Biochemist: The target is an SMI1/KNR4 family protein from Komagataeibacter sucrofermentans, and the binder is a nanobody. Residues are numbered sequentially along each chain, not by an antibody scheme.
Target sequence: MSGTGSVIELKKFLVENGALFTPASEDDILALERDVNFPVSEDYKFYLKEFGTILFKDRETYGLGVPETYYLNVLHAYQALQRVPEFPGTMLPLAGSGDGAWYLYDNEERKVFSWQIAGIAENIEKSMLDFLQFFLGLA
Starting nanobody: QVQLQESGGGLVQAGGSLRLSCAASGSTFPINAMGWYRQAPGKQREFVAISLEDLRNLAGSVKGRFTISRDNAKNTVYLQMNSLEPEDTAVYYCNVVVHRKSYWGQGTQVTVSA

Computed backbone of the complex, before any changes:
């Protein structure tokens, strides 16, 4: 799938099957960058602006476009995860997995990692778009 | 050495509810995560739910039916199980993570009859 074409196809599939989105503003993203004290990648900004958070069947993603106290707000989730000494603090949470891990996004490597509590984050070699297709079950 | 006390299992009819509890004691470090796994006869242990601070992560098969909550003052995690199905029949194990080490309870049987 091509980049832009793949996003269009993904979004169409999600909308047709009842997904809910909360697209974020540029101001929301600037506030996030200030609060976490590192810039986010263009891929992550695109995810936030196009989707924000995604609610699809039993799947949900962290993001923006929701209040800071909302459980899917990515700053809220990041601050909670930072209280765990093993958490790789330069990554942002994307989703909880169905096996007890968290999927984390590394904005510098532009790759998704899988992180088990008390373990080491492992690169699963997926871009943001590849992850969304994988996590949301387009197969 | 962390010690776990599980309670709340039993026999219930399909559609019913149960609440599991797991209290942790003996930790000299803050408890990072508390959660639940289950193992049905002849199957591998599978993830059910985990609470990491105020974040929650639940298996897809139980989402919407089960709720996990935590009382940090008592170092206790709860699993509220609603709309139980026979497929939920399993031994449920409490899991606690402290300072990079996992601790497991002895398990409590949940049996859901048709």
């Amino acid at each position: 799938m091509s980049g832009t074409g793949s996003v269009i196809e993904l979004k169409k599939f999600l909308v047709e099957n009842g997904a809910l989105f909360t697209p974020a503003s540029e101001d929301d993203i600037l506030a996030l960058e200030r609060d976490v004290n590192f810039p986010v990648s263009e891929d992550y900004k695109f995810y936030l602006k196009e989707f924000g958070t995604i609610l699809f069947k039993d799947r949900e993603t962290y993001g923006l476009g929701v209040p800071e106290t909302y459980y899917l707000n990515v700053l809220h989730a990041y601050q909670a995860l930072q209280r765990v000494p093993e958490f790789p603090g330069t990554m942002l949470p994307l989703a909880g997995s169905g096996d007890g891990a968290w999927y984390l996004y590394d904005n510098e490597e532009r790759k998704v990692f899988s992180w088990q509590i008390a373990g080491i984050a492992e690169n699963i070699e997926k871009s943001m778009l590849d992850f969304l297709q994988f996590f949301l079950g387009l197969a | 050495q962390v010690q776990l006390q599980e309670s709340g299992g039993g026999l219930v009819q399909a559609g019913g509810s149960l609440r599991l509890s797991c209290a942790a004691s003996g930790s000299t470090f803050p408890i990072n995560a508390m959660g639940w796994y289950r193992q049905a006869p002849g199957k591998q242990r599978e993830f059910v739910a985990i609470s990491l601070e105020d974040l929650r992560n639940l298996a897809g098969s139980v989402k919407g039916r089960f709720t996990i909550s935590r009382d940090n003052a008592k170092n206790t995690v709860y699993l509220q199980m609603n709309s139980l199905e026979p497929e939920d029949t399993a031994v449920y194990y409490c899991n606690v993570v402290v300072h990079r080490k996992s601790y497991w309870g002895q398990g409590t049987q949940v049996t859901v009859s048709a």
How does the starting design sit?

Structural biologist: Mostly through CDR2. L52 lies among the target's L81, V84, W102, W115 and I117, while L55 covers its A77, A80, L81 and W102. I50 also meets W102. Around them, E53 forms a salt bridge with the target's R83, D54 hydrogen-bonds to H76, and N57 rests on G96 and W102 and bonds to the backbone of A101. In CDR3, V97 touches I117 and R100 pairs with E86. From the framework, F47 covers G98, D99 and G100, and K63 holds D58. Structures and outcomes here are all computed; no experiment stands behind them.

Biochemist: Trial 1 makes the swap L55P, putting a rigid ring in the middle of CDR2. What happens?

Structural biologist: It is a much poorer predicted binder, so the starting design remains the current lead. L55 had covered the target's A77, A80, L81 and W102; with P55 the model finds no placement it can trust. Proline restricts the backbone, which may disturb the loop.

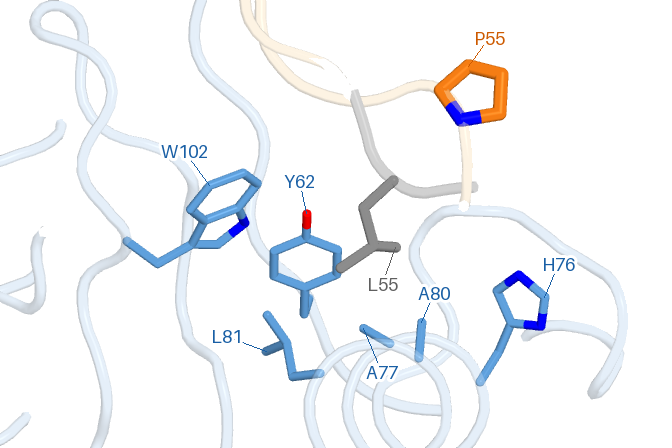
Close-up of L55P laid onto the earlier design's pose, old side chain gray, new one orange, and the target's Y62, H76, A77, A80, L81 and W102 blue. Only one of the repeated predictions is pictured each time, with dashes for its possible hydrogen bonds; only those that persist from model to model count as bonds in the text.

Biochemist: Trial 2 turns to CDR1 with N32W, a small polar residue becoming a large aromatic one.

Structural biologist: As a predicted binder it is about level with the current lead, which stays. N32 has only slight contact with the target's V84, P85 and E86. W32 covers all of them and reaches I117 and A118, but L52 shifts, losing W102 and gaining A80. The new surface may simply be offset by that loss.

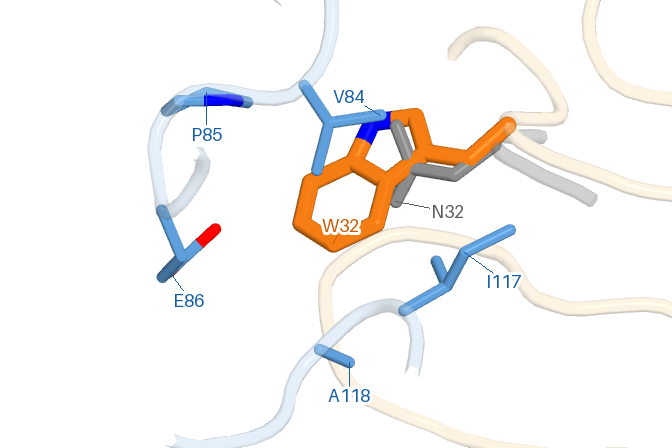
Close-up of N32W with the target's V84, P85, E86, I117 and A118.

Biochemist: Trial 3 is I50F in CDR2, one greasy side chain for a bulkier, aromatic one.

Structural biologist: That makes a much poorer predicted binder, and I50 stays. The contacts don't explain it: I50 touches the target's W102, and F50 keeps that and adds I117. The extra bulk may strain its surroundings, but that is a guess.

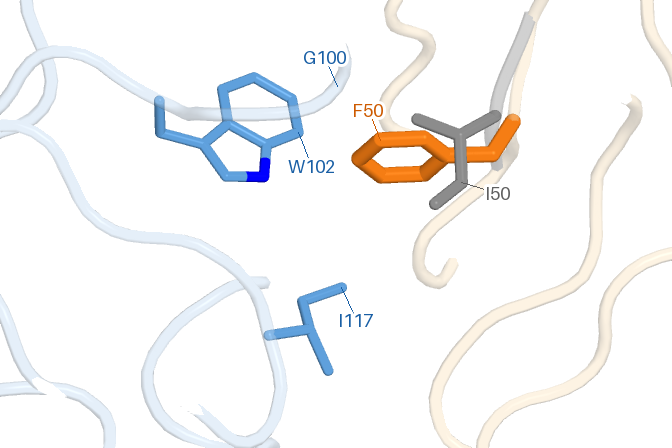
Close-up of I50F with the target's G100, W102 and I117.

Biochemist: In trial 4, K101R exchanges one positive side chain for another in CDR3.

Structural biologist: The predicted binding hardly moves, and the current lead is kept. K101 only grazes the target's A118, and R101 has no lasting contact at all. A position with so little to do at the interface probably has little to lose.

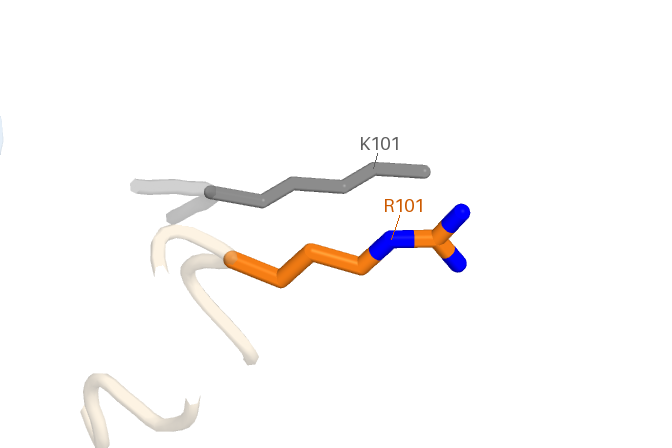
Close-up of K101R, where no target residue is close enough to be drawn.

Biochemist: Trial 5 is A33M, which lengthens a small CDR1 side chain.

Structural biologist: It is a much poorer predicted binder, so A33 stays. The alanine lightly meets the target's I117; M33 loses even that, while I50 picks up G100. Such small changes don't account for so large a drop, though methionine may be too big for the space.

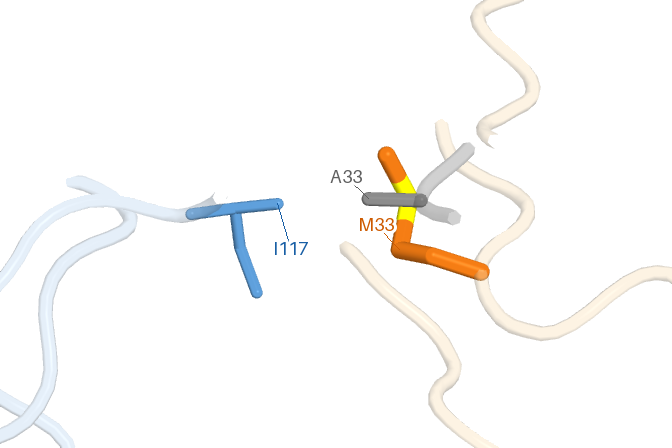
Close-up of A33M with the target's I117.

Biochemist: Trial 6 also enlarges an alanine, this time late in CDR2: A59L.

Structural biologist: This one is a poorer predicted binder, and the current lead holds. Both A59 and L59 just brush the target's G98, and D54 gains contact with H76. Nothing in those contacts explains the decline.

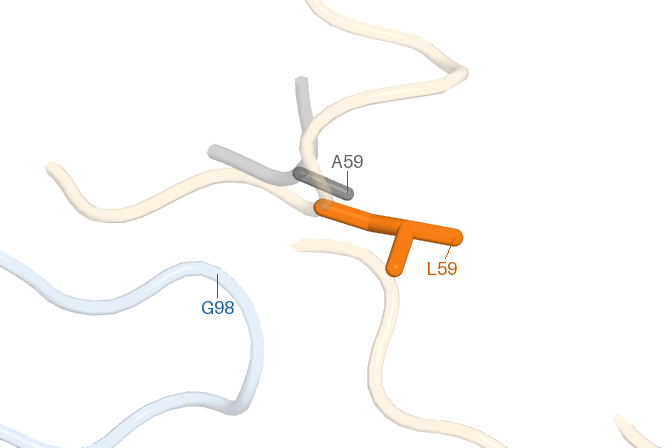
Close-up of A59L with the target's G98.

Biochemist: Trial 7 is R100L in CDR3. It gives up a positive charge that faces the target's E86.

Structural biologist: The result is a better predicted binder, and L100 is carried forward in the new current lead. R100 had a salt bridge and a backbone hydrogen bond to E86. L100 loses both, but lies against the target's P85, E86 and A118. Elsewhere, N32 now hydrogen-bonds to the backbone of R83 and touches I117, while E53 trades its contact with R83 for V84 and L55 leaves A80. A greasy side chain probably suits P85 and A118 better than a charged one.

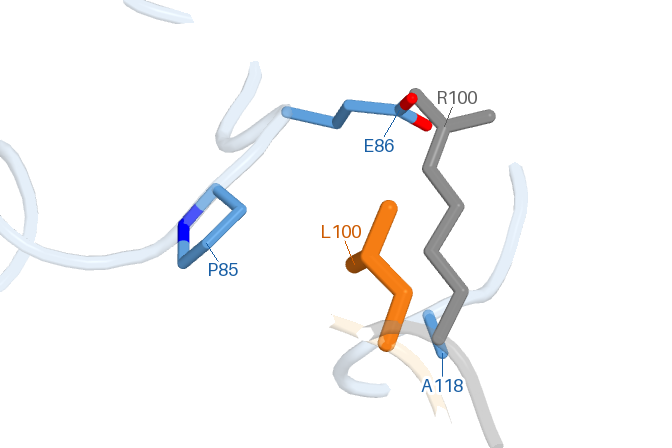
Close-up of R100L with the target's P85, E86 and A118.

Biochemist: Trial 8 stays there with L100I. Same size, same greasiness, but branched closer to the backbone.

Structural biologist: It comes out as a poorer predicted binder, so L100 stays. I100 keeps the target's A118 but loses P85 and E86, although neighbouring H99 picks up P85. The side chain's shape seems to matter here, as well as its greasiness.

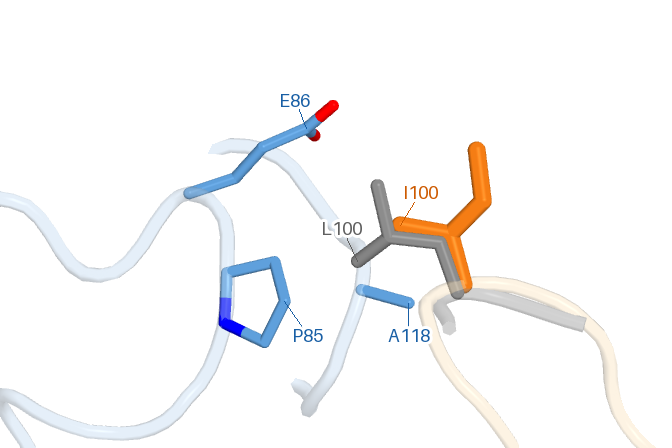
Close-up of L100I with the target's P85, E86 and A118.

Biochemist: Trial 9 is R56D in CDR2, a full reversal of charge.

Structural biologist: The swap gives a poorer predicted binder and isn't kept. At position 56 itself little changes, since R56 and D56 both only skim the target's Y62 and W102. Elsewhere E53 regains contact with R83, but N32 loses its hydrogen bond to the R83 backbone, which may be part of the cost.

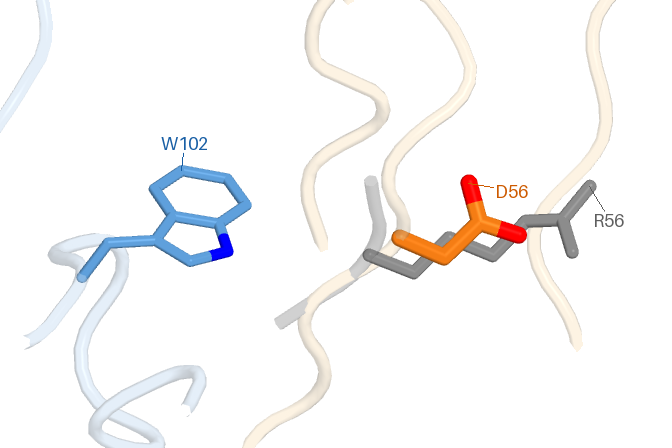
Close-up of R56D with the target's W102.

Biochemist: Trial 10, D54N, removes a negative charge from CDR2 and barely alters the size.

Structural biologist: It is neither a better nor a poorer predicted binder to any real degree, and D54 stays. Both side chains hydrogen-bond to the target's H76. Keeping that bond may matter more here than keeping the charge.

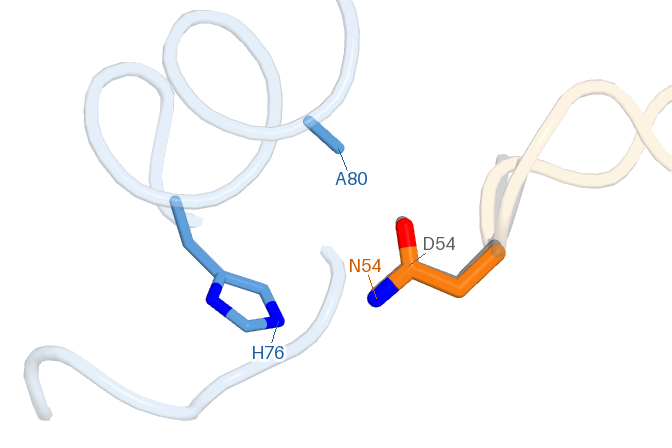
Close-up of D54N with the target's H76 and A80.

Biochemist: Trial 11 is L52G, which strips a CDR2 side chain away entirely.

Structural biologist: Here we get a much poorer predicted binder, and L52 remains. The leucine sits among the target's L81, V84, W102, W115 and I117. With G52, the model no longer settles on a dependable pose, plausibly because that greasy patch has lost its partner.

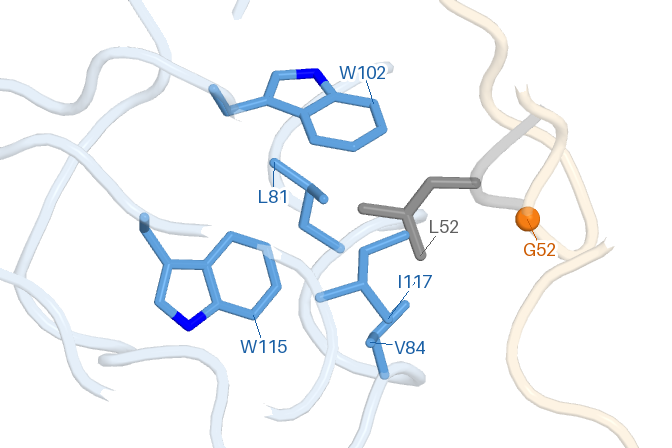
Close-up of L52G with the target's L81, V84, W102, W115 and I117.

Biochemist: Trial 12 goes back to position 100 with L100Y, which is larger, aromatic and carries a hydroxyl.

Structural biologist: It is a much poorer predicted binder; L100 stays. Y100 still meets the target's P85 and E86 but gives up A118. The disturbance spreads: N32 and A33 both lose I117, and L52 loses W115, while E53 gains R83 and L55 gains A80. Tyrosine's bulk may push the neighbouring loops out of their best fit.

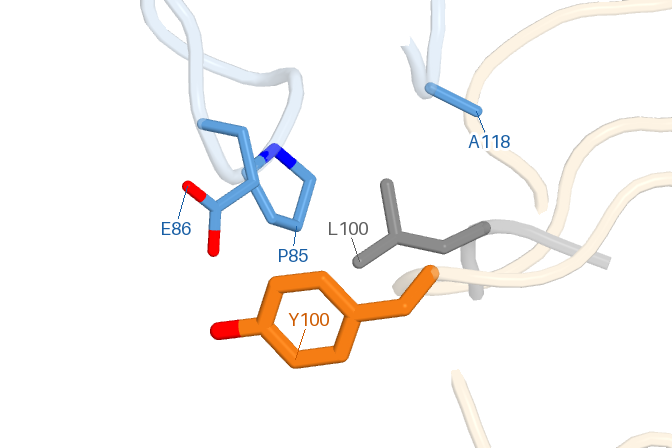
Close-up of L100Y with the target's P85, E86 and A118.

Biochemist: Trial 13 revisits position 52 with L52K: a long side chain again, but with a positive charge at its end.

Structural biologist: Another much poorer predicted binder, so the current lead is unchanged. As with glycine, the predicted pose can't be relied on. Lysine has length, so length alone doesn't satisfy this site; a charge probably sits badly among the target's L81, V84, W102, W115 and I117.

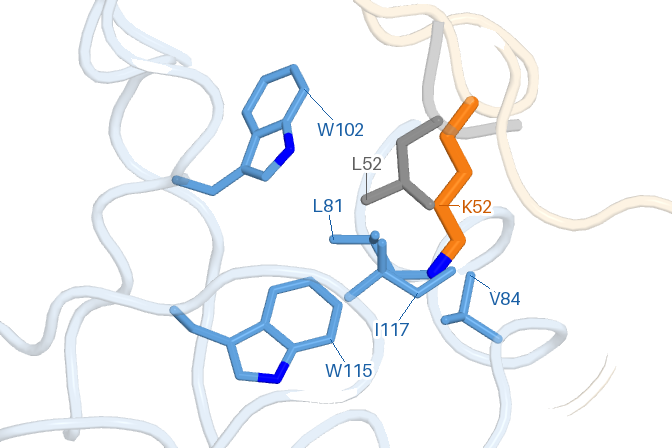
Close-up of L52K laid onto the earlier design's pose, with the target's L81, V84, W102, W115 and I117.

Biochemist: Trial 14 is L55I, a gentler change than proline at the same position.

Structural biologist: Even so, it is a much poorer predicted binder, and L55 stays. In the current lead, L55 touches the target's Y62, A77, L81 and W102. I55 gains A80 but loses Y62 and L81. In CDR1, N32 loses its bond to the R83 backbone, and both N32 and A33 lose I117. Isoleucine is just as greasy, so the difference in shape is the likelier cause.

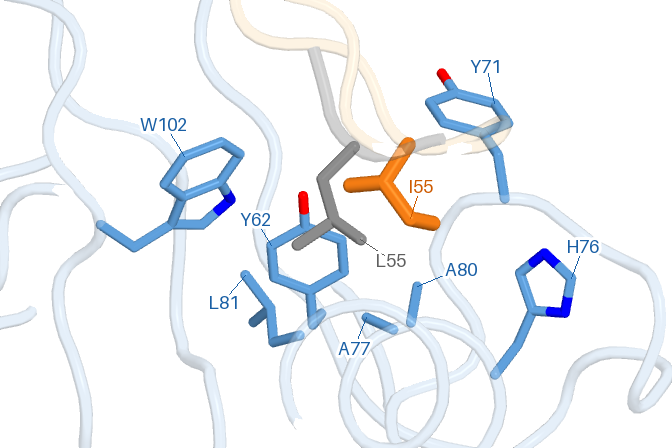
Close-up of L55I with the target's Y62, Y71, H76, A77, A80, L81 and W102.

Biochemist: Trial 15 is R56F, trading the arginine's charge for an aromatic ring.

Structural biologist: There is no real change in predicted binding, and R56 is retained. The phenylalanine finds a new contact, the target's Y71, where the arginine only skimmed Y62 and W102. That contact seems to add little, and the positive charge doesn't appear to be essential.

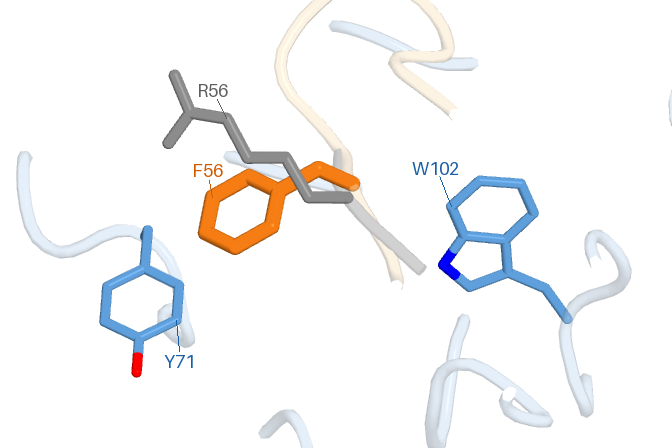
Close-up of R56F with the target's Y71 and W102.

Biochemist: Trial 16 is N57D in CDR2. The size is nearly the same, but a negative charge appears.

Structural biologist: This is a better predicted binder, and D57 joins L100 in the new current lead. N57 had bonded to the backbone of the target's A101. D57 bonds instead to the backbone of G98, D99 and G100, and adds contact with G98 while keeping G96 and W102. A compact acid seems to suit this stretch of exposed loop backbone.

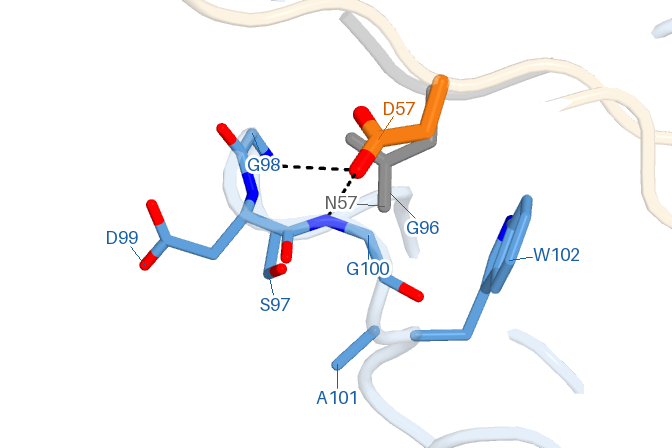
Close-up of N57D with the target's G96, S97, G98, D99, G100, A101 and W102.

Biochemist: Trial 17, D57K, puts a long, positive side chain in the same place.

Structural biologist: It is a much poorer predicted binder, so D57 stays. The model loses its trustworthy pose, and with it the bonds to the glycine-rich loop. Reversing the charge is a likely reason, though lysine is also longer.

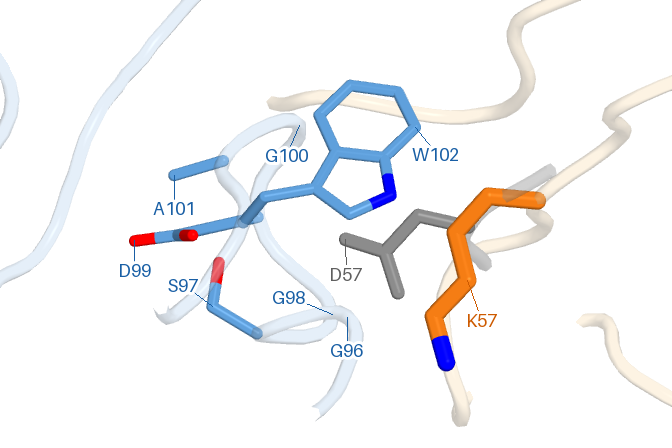
Close-up of D57K with the target's G96, S97, G98, D99, G100, A101 and W102.

Biochemist: Trial 18 is D57E, which keeps the acid and makes it slightly longer.

Structural biologist: That is a poorer predicted binder, and D57 is kept. Oddly, E57 retains every contact D57 makes, then adds a bond to the backbone of the target's S97 and contact with G100. The contacts therefore don't explain the result; the longer, more flexible side chain may carry a cost they don't show.

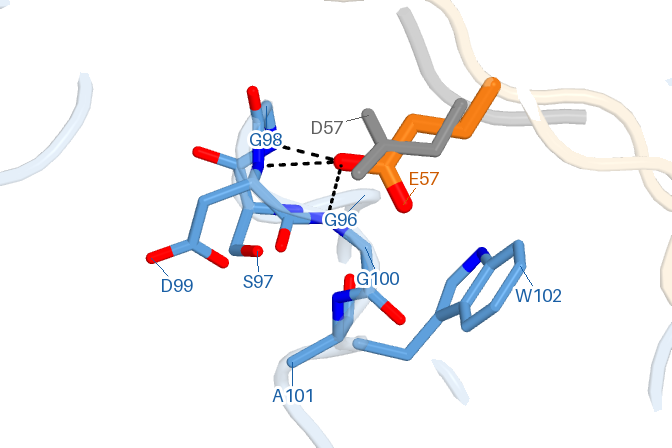
Close-up of D57E with the target's G96, S97, G98, D99, G100, A101 and W102.

Biochemist: Which design is the overall best?

Structural biologist: The one carrying R100L/N57D, a much better predicted binder than the starting design. Each swap was an improvement when made alone on the lead of its time.
Final nanobody: QVQLQESGGGLVQAGGSLRLSCAASGSTFPINAMGWYRQAPGKQREFVAISLEDLRDLAGSVKGRFTISRDNAKNTVYLQMNSLEPEDTAVYYCNVVVHLKSYWGQGTQVTVSA

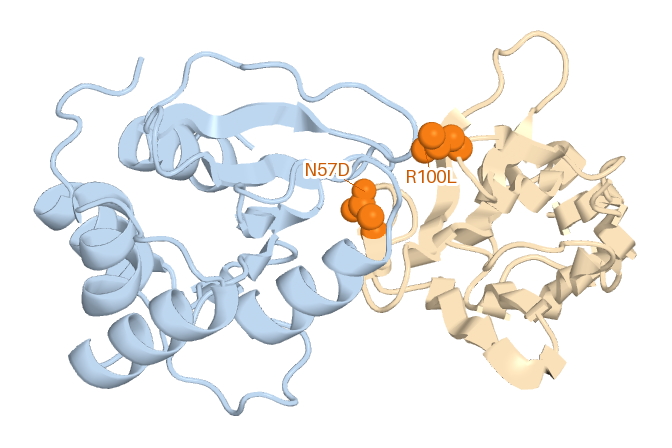
The whole final complex, target pale blue and binder pale orange, with the side chains that differ from the start as orange spheres.

Biochemist: So what does this target want from a binder?

Structural biologist: The predictions favor a greasy core made by CDR2. Position 52 needs leucine against the target's L81, V84, W102, W115 and I117; glycine and lysine both fail. Position 55 also wants leucine, since proline and even isoleucine cost a great deal. Isoleucine at 50 and alanine at 33 are best left alone, as the one larger residue tried at each is much poorer, and leucine at 59 is a milder loss.

Biochemist: And the two positions that changed?

Structural biologist: At 100, leucine suits the target's P85 and A118 better than arginine, isoleucine or tyrosine. At 57, a short acid facing the G98 to G100 backbone is favored: asparagine and glutamate are poorer, and lysine is worst.

Biochemist: Where is there freedom?

Structural biologist: Position 54 accepts aspartate or asparagine, 101 accepts lysine or arginine, and 56 accepts arginine or phenylalanine but not aspartate. Tryptophan at 32 was neutral only before L100 arrived; N32 now bonds to the R83 backbone, so that tolerance may not carry over. F47, E53, K63 and V97 also touch the target, but no swap tests them, so keeping them is the cautious choice.